# Nanobody mutations against lumazine synthase

A phenylalanine on one of the target's helices is the landmark of this site, with a tyrosine and a methionine beside it and acidic side chains nearby. The target is 6,7-dimethyl-8-ribityllumazine synthase from Gammaproteobacteria, an enzyme of riboflavin biosynthesis, and the binder is a nanobody. All structures and effects on binding here are computed rather than measured.

Target sequence: MSKPNIILVVSMFHETIATSLESSAKKYLKFMINDKYEPKIYHVASEVEIPLACQRIFKKDHPDAIVALGSVIKGETDHYDYVCRMVSQGCMQVSLQANKPIGFGILTTHTKQQALARISEENDKAVETVDTILDFLNKIP

Starting nanobody: EVQLVESGGGLVQAGGSLRLSCVASGITIDRRGMAWYRQPPGNERDWVATIGGSYTNYADSVKGRFTVSRDNAKNTLYLQMNSLEPEDTATYYCWDLRRNIWGQGTLVTVSS

Modelled complex:
Amino acid sequence: MSKPNIILVVSMFHETIATSLESSAKKYLKFMINDKYEPKIYHVASEVEIPLACQRIFKKDHPDAIVALGSVIKGETDHYDYVCRMVSQGCMQVSLQANKPIGFGILTTHTKQQALARISEENDKAVETVDTILDFLNKIP
Amino acid sequence: EVQLVESGGGLVQAGGSLRLSCVASGITIDRRGMAWYRQPPGNERDWVATIGGSYTNYADSVKGRFTVSRDNAKNTLYLQMNSLEPEDTATYYCWDLRRNIWGQGTLVTVSS
């Protein structure tokens, strides 16, 4: 069985959170696969760009899976609900069209403090998401 | 307060089998990234196997002979070692990524 080819798609809208998620995903992939594993990484400006980026990446790079990373934090407007729906439904649609999994490592929280709690060592969303993808690829190749 | 304790090492003839255990206390190992390493006499510590949720990976030298597994109810990581060779002689350590914690090690000696 060859090593899985996993690509990271990271929204940099919340740069500090995004950088932490990306670093955690890279570290966990190296731990699980090998020290020299270097996932290809794409950065996008916001979460709503993630589904189209994933679609283009599947067609261009042919990875086994994509792990999408980012955060959407509720603001004063109704944009939170629309962004969450667009990114979640868009990723699902792209995943089914490509017949390949997209790990949904995008935090959707009401406060920044809640998002920060999900990038801690004990409760890291990126680690959880990468682990889920590796488990899926292993069990349902 | 957090501890990893290996056991199950010993002397075994080439071709034999051993099962190592790593019991964790002070942490829950459910869905944690963990690994087995080994240190042959006079050499550096080498990676042996890694386990996440269910995904596993092995060093080429042990692939097909060793199996890593986890029993969440017992908070224990296992390494099943089959078809042992003299080159497998080493002190075996379990390791937890998130806490960067090593166990004390258990010695495996494989005689020819």

Numbering runs sequentially along each chain and follows no antibody scheme. In the starting model, the binder's Ala35, Thr50, Trp95 and Leu97 gather around target Phe31. CDR2 reaches from target Met32 and Ile33 to Asp131 and Asp135, while binder Arg32 and Arg99 pair with target Glu122. Each candidate is made from the current lead, initially this design, and compared with it.

## Gly33Asn/Ala35Tyr/Thr50Phe

Against the target, the Gly33Asn/Ala35Tyr/Thr50Phe candidate is predicted to perform far worse than the current lead. In the lead, binder Gly33 in CDR1 only grazes target Tyr28 and Phe31, Ala35 rests against Phe31, and Thr50 in CDR2 touches Phe31 and Met32. The candidate cannot be placed reliably. Enlarging all three residues may crowd this patch, though no single mutation can be blamed. The starting design stays.

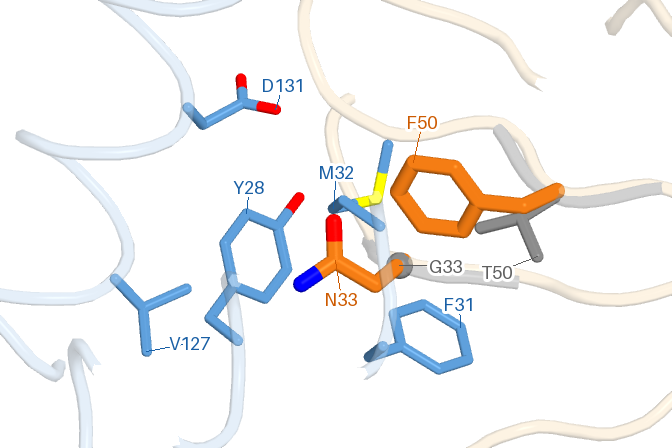
Thr50Phe and Gly33Asn, laid onto the earlier design's pose near target Tyr28, Phe31 and Met32, with old side chains gray, new ones orange and target residues blue. The close-ups each come from a single predicted structure, whose polar contacts are dashed; the discussion ignores those that don't recur across predictions.

## Asn100Lys

When Asn100Lys is introduced into the current lead, predicted binding improves. Binder Asn100, in CDR3, has no lasting contact with the target. The longer, positively charged lysine forms a salt bridge with target Glu121, which probably suits this acidic loop. Binder Tyr55 also picks up contact with target Pro4. Lys100 is carried forward.

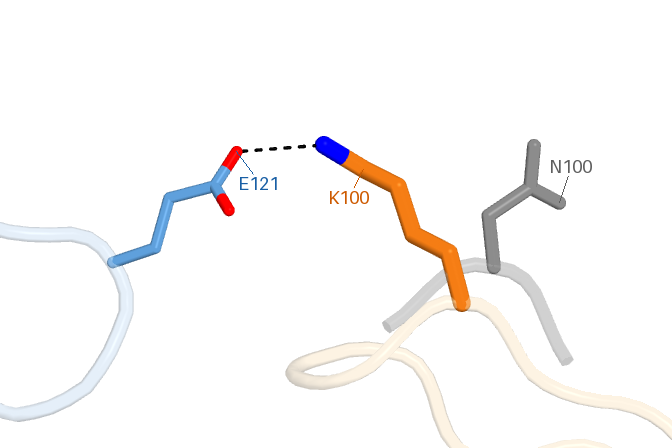
Asn100Lys with target Glu121.

## Ser54Met

The Ser54Met candidate shows greatly reduced binding in the model. Binder Ser54, in CDR2, hydrogen-bonds to target Asp135 and Asn138. Methionine merely lies against Asp135, with a backbone hydrogen bond to target Asp131, and binder Arg31 loses its salt bridge to Asp131. This polar stretch of helix seems to prefer a small hydroxyl to a long nonpolar chain. Serine is retained.

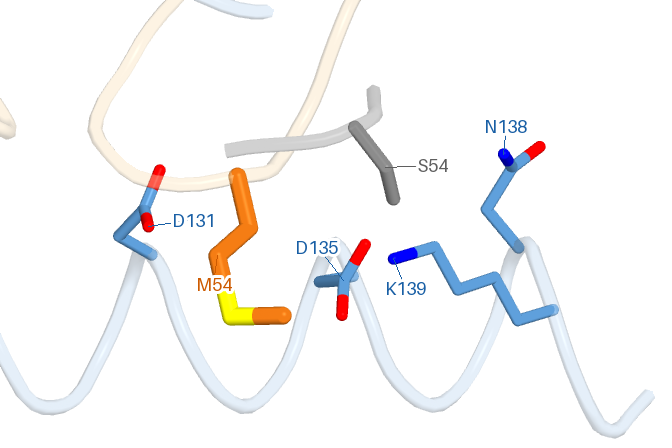
Ser54Met among target Asp131, Asp135, Asn138 and Lys139.

## Asn57Phe

With Asn57Phe in place, the binder plausibly binds better, according to the prediction. Binder Asn57, in CDR2, hydrogen-bonds to the backbone of target Met32 and Ile33. Phenylalanine gives up those bonds and nestles against target Met1, Pro4, Met32 and Ile33, a nonpolar cluster well matched to a ring.

Binder Thr50 now bonds to the backbone of target Met32, and binder Tyr55 to target Tyr28 and Asp131 while leaving Pro4. The ring may therefore help seat the whole loop. Phe57 joins the lead.

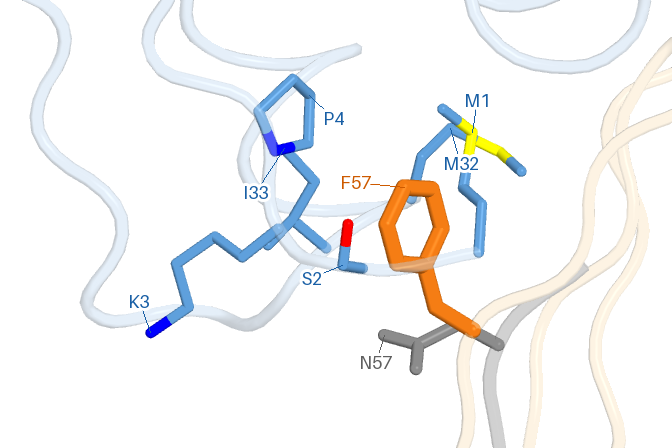
Asn57Phe beside target Met1, Pro4, Met32 and Ile33.

## Arg98Asn

Arg98Asn in the binder weakens predicted binding. Arg98, in CDR3, lies against target Glu122, whereas asparagine only brushes target Glu121. The shorter, neutral side chain probably lacks the reach and charge that suit this acidic loop. Arginine stays.

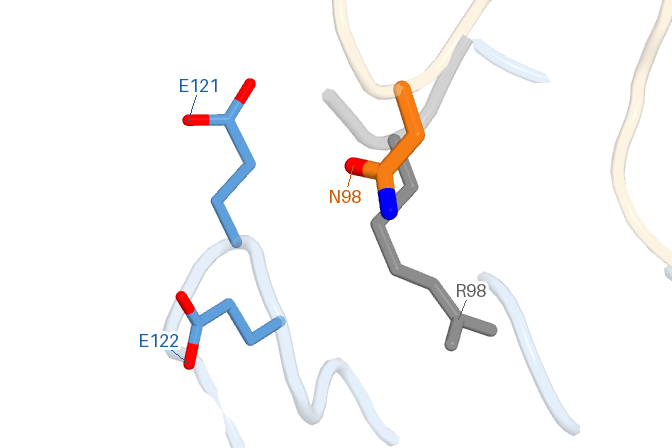
Arg98Asn near target Glu121 and Glu122.

## Gly53Arg

Gly53Arg is expected to weaken binding greatly. Binder Gly53, in CDR2, makes a backbone hydrogen bond to target Asp131, and with arginine there the model finds no dependable arrangement. A positive charge would seem to suit the nearby aspartates, so the contacts do not explain the result. The lead is unchanged.

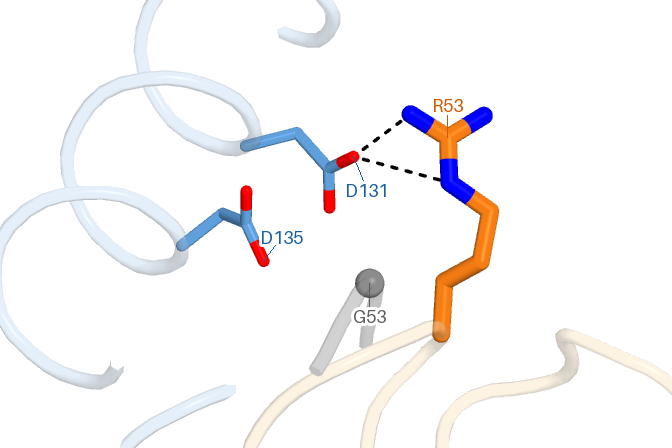
Gly53Arg with target Asp131 and Asp135.

## Ala35Leu/Thr50Val/Trp95Leu

Against the target, Ala35Leu/Thr50Val/Trp95Leu is predicted to perform far worse than the current lead. All three original binder residues touch target Phe31, and Thr50 also bonds to the backbone of target Met32. The candidate has no trustworthy pose. It adds bulk at 35, removes a hydroxyl at 50 and loses a broad ring at 95, any of which could spoil the fit despite the hydrophobic replacements. None is kept.

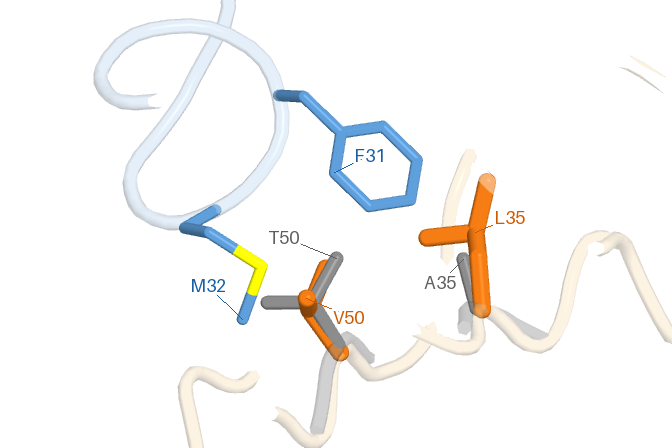
Thr50Val and Ala35Leu, laid onto the earlier design's pose by target Phe31 and Met32.

## Ser54Val

When Ser54Val is introduced, computed binding is greatly weakened. Binder Ser54 bonds to target Asp135 and Asn138 through both side chain and backbone, and touches target Lys139. The valine candidate settles into no convincing complex. Valine is much smaller than methionine yet also fares badly, which points to the missing hydroxyl as a shared cause. Ser54 remains.

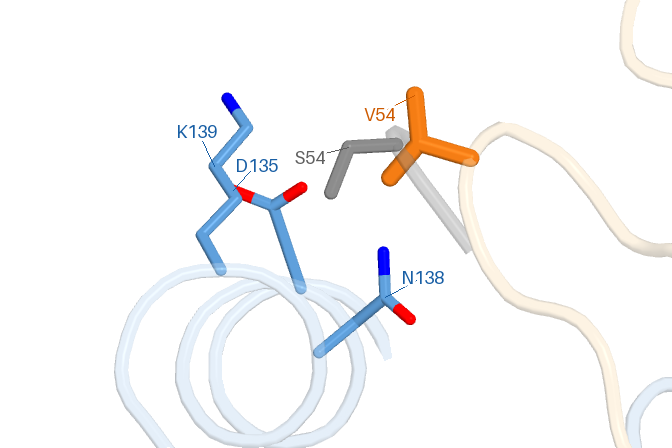
Ser54Val beside target Asp135, Asn138 and Lys139.

## Gly33Ala/Gly53Arg/Leu97Tyr

The Gly33Ala/Gly53Arg/Leu97Tyr candidate shows greatly improved binding in the model. Binder Ala33 rests its methyl group on target Tyr28, which glycine only grazed. In CDR3, Tyr97 keeps leucine's contacts with target Tyr28 and Phe31 and adds a hydrogen bond to the Tyr28 backbone.

Binder Arg53 replaces glycine's backbone bond with salt bridges to target Asp131 and Asp135 and a hydrogen bond to Thr132, while binder Arg31 loses its bridges to the same aspartates. Since Gly53Arg alone fared badly, its effect appears to depend on the accompanying mutations. All three enter the lead.

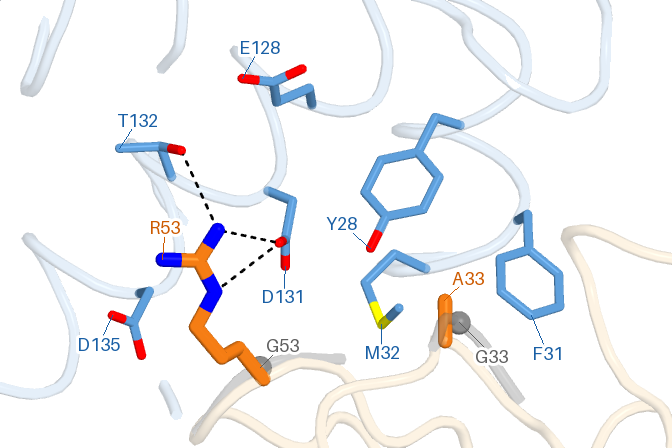
Gly53Arg and Gly33Ala with target Tyr28, Phe31, Asp131, Thr132 and Asp135.

## Tyr55Thr/Phe57Asn/Arg98Asp

With Tyr55Thr/Phe57Asn/Arg98Asp in place, the binder is predicted to bind far worse. Binder Tyr55, in CDR2, spans target Met1, Met32, Asp131, Leu134, Asp135 and Asn138 and bonds to Tyr28 and Asp131, but threonine reaches only Asn138. Binder Asn57 exchanges the ring's packing for a bond to the backbone of target Ile33.

Binder Asp98 loses arginine's hydrogen bond to the backbone of target Glu122 and brings negative charge toward an acidic loop. Each change could contribute, and all are dropped.

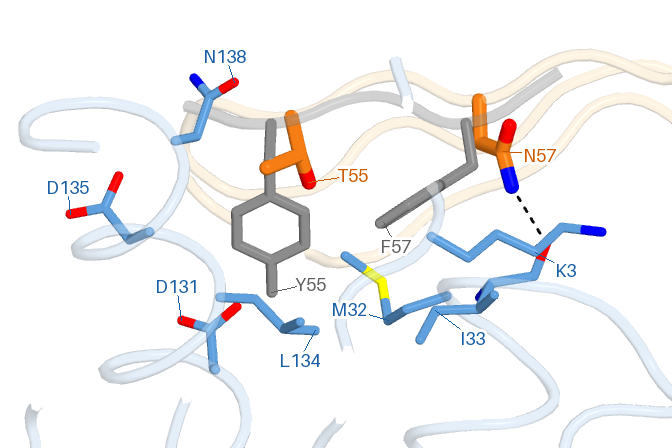
Tyr55Thr and Phe57Asn near target Met32, Ile33, Asp131, Leu134 and Asn138.

## Met34Leu/Phe57Asn/Arg98Asn

Met34Leu/Phe57Asn/Arg98Asn in the binder greatly weakens predicted binding. Position 34, in CDR1, hardly meets target Phe31 with either side chain. Binder Asn57 again trades nonpolar packing for a bond to the backbone of target Ile33, and Asn98 only skims target Glu121 and Glu122. Binder Thr50 and Tyr55 also lose their bonds to target Met32 and Tyr28, respectively. The losses at 57 and 98 are the likelier causes, though neither is isolated here. The lead stands.

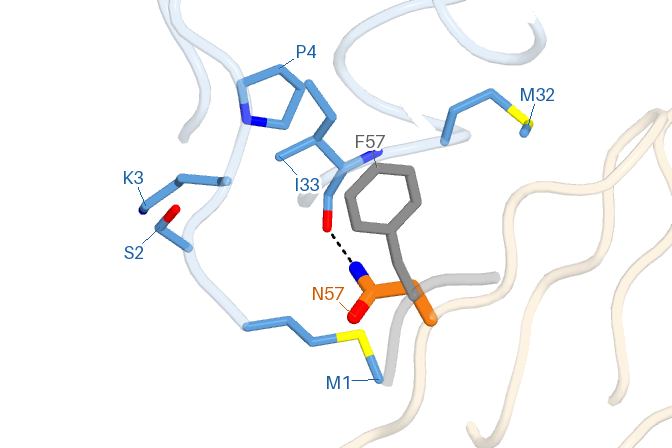
Phe57Asn beside target Met1, Pro4, Met32 and Ile33.

## Tyr55Asp

Tyr55Asp is expected to weaken binding. The binder adopts a different pose, without the tyrosine's contacts from target Met32 across to Leu134 and Asn138. Binder Asp55 instead bonds to the backbone of target Asp35, close to that residue's like charge. A short acid probably cannot replace a ring that both covers nonpolar surface and donates a hydrogen bond. Tyr55 is kept.

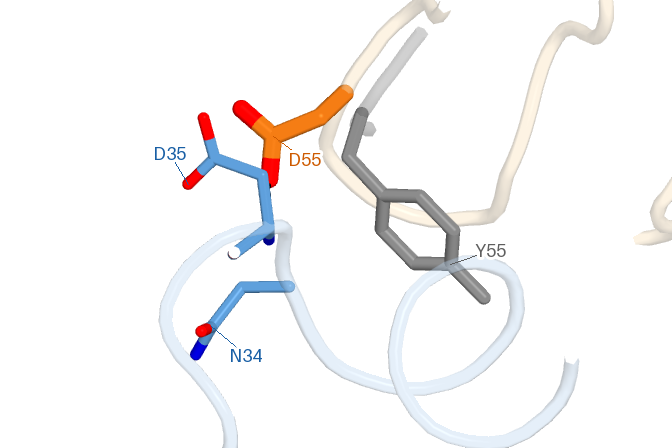
Tyr55Asp near target Asn34 and Asp35, with the old binder laid onto the new pose.

## Met34Ala/Ala35Val/Tyr55Trp

Against the target, Met34Ala/Ala35Val/Tyr55Trp is predicted to perform far worse than the current lead. No reliable pose emerges, so the new contacts are unknown. Binder Met34 scarcely touches the target but may support the nanobody's core. Valine adds bulk where binder Ala35 meets target Phe31, and tryptophan lacks the hydroxyl with which Tyr55 can bond to target Tyr28 and Asp131. These possibilities cannot be separated, and the candidate is set aside.

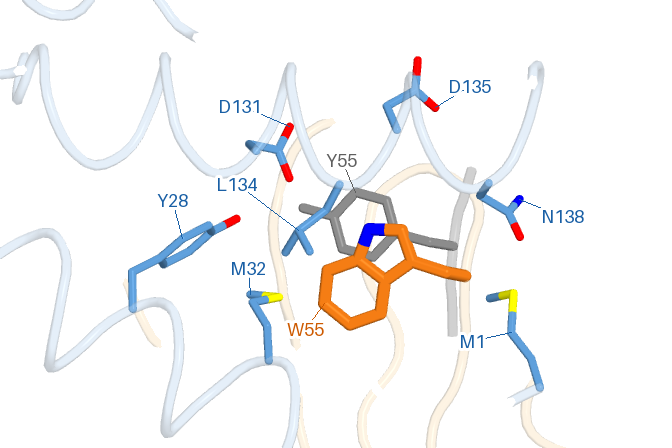
Tyr55Trp with target Tyr28, Met32, Asp131, Leu134 and Asn138.

## Arg53Gly

When Arg53Gly is introduced, predicted binding is left essentially unchanged. The binder loses this arginine's salt bridges to target Asp131 and Asp135 and its bond to Thr132. However, binder Arg31 regains a bridge to Asp135 and Ser54 adds a backbone bond to it, which may compensate.

The earlier large gain therefore seems to come from Gly33Ala, Leu97Tyr or both, however impressive the contacts of Arg53 look. The lead retains Arg53.

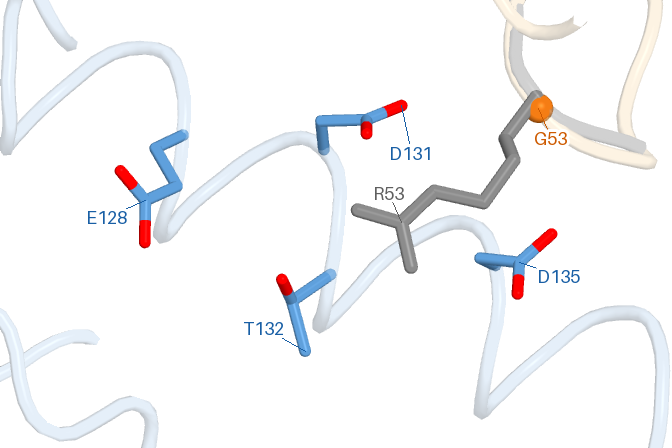
Arg53Gly with target Asp131, Thr132 and Asp135.

## Phe57Asn

The Phe57Asn candidate shows greatly reduced binding in the model. Packing against target Met1, Pro4, Met32 and Ile33 gives way to a bond with the Ile33 backbone. Binder Tyr55 loses its bonds to target Tyr28 and Asp131, and Thr50 shifts its bond from the backbone of target Met32 to that of Phe31.

This supports the idea that the ring seats CDR2, and this mutation alone could account for the large drops in both triple mutants containing it. Phe57 stays.

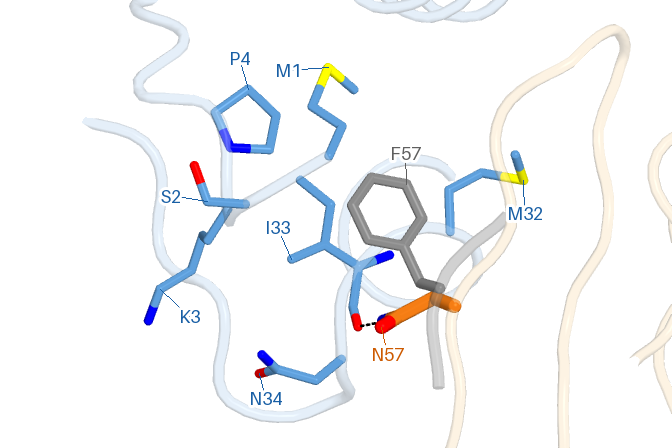
Phe57Asn among target Met1, Pro4, Met32 and Ile33.

## Ala35Tyr

With Ala35Tyr in place, the binder plausibly binds far worse, the model suggests. Like alanine, the tyrosine touches target Phe31, and it adds a hydrogen bond to that residue's backbone. Yet binder Thr50 loses contact with Phe31, so the larger side chain may disturb a close fit. That reading also agrees with the combinations carrying leucine or valine here. Alanine is retained.

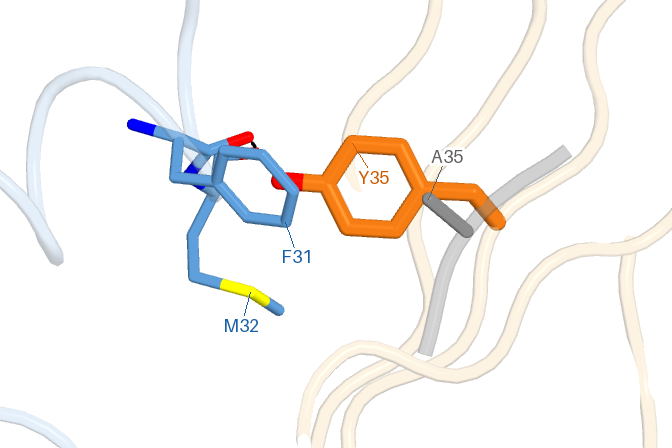
Ala35Tyr beside target Phe31 and Met32.

## Thr56Asn

Thr56Asn in the binder leaves predicted binding about as it is. Both residues at this CDR2 position make the same backbone-to-backbone hydrogen bond with target Met1, which probably explains why the side chain matters little. Thr56 is kept.

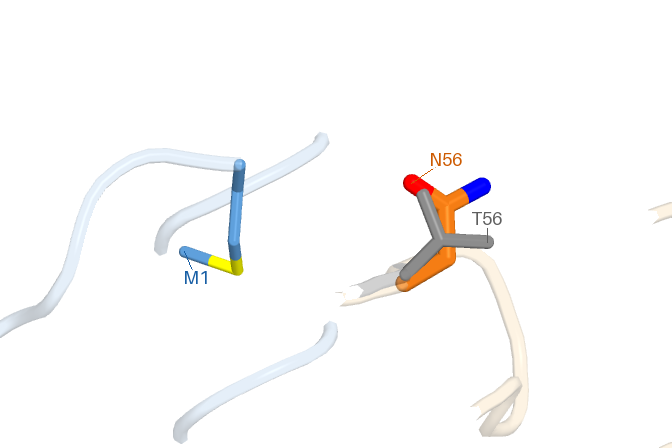
Thr56Asn with target Met1.

## Resulting design

The best design overall carries Gly33Ala/Gly53Arg/Asn57Phe/Leu97Tyr/Asn100Lys. It has a confidently modelled interface and is predicted to bind far better than the starting nanobody.

Final sequence: EVQLVESGGGLVQAGGSLRLSCVASGITIDRRAMAWYRQPPGNERDWVATIGRSYTFYADSVKGRFTVSRDNAKNTLYLQMNSLEPEDTATYYCWDYRRKIWGQGTLVTVSS

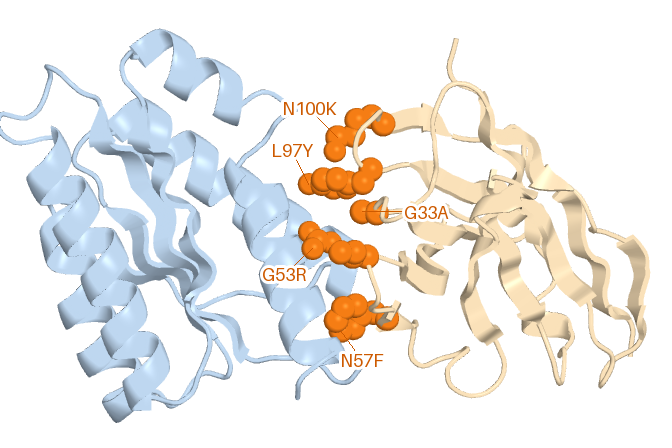
The whole final complex, with the target pale blue, the binder pale orange and side chains that differ from the start as orange spheres.

## What this target wants from a binder

Around target Tyr28 and Phe31, the predictions favor a close fit of small and aromatic side chains: binder Ala33, Ala35, Thr50, Trp95 and Tyr97. Of these, only Ala35 is tested alone, and the contributions of Ala33 and Tyr97 remain unseparated.

In CDR2, they favor phenylalanine at 57 for the target's nonpolar Met1, Pro4, Met32 and Ile33. Tyrosine at 55 supplies both packing and hydrogen bonds, and serine at 54 offers a small hydroxyl to target Asp135 and Asn138. Position 56 accepts threonine or asparagine, and 53 accepts arginine or glycine once Ala33 and Tyr97 are present.

Facing target Glu121 and Glu122, long basic residues at binder positions 98 and 100 are preferred, although the Lys100 salt bridge is not among the final model's contacts.

The predictions argue against bulk at binder position 35, nonpolar replacements at 54, loss of the rings at 55 or 57, and shorter residues without positive charge at 98.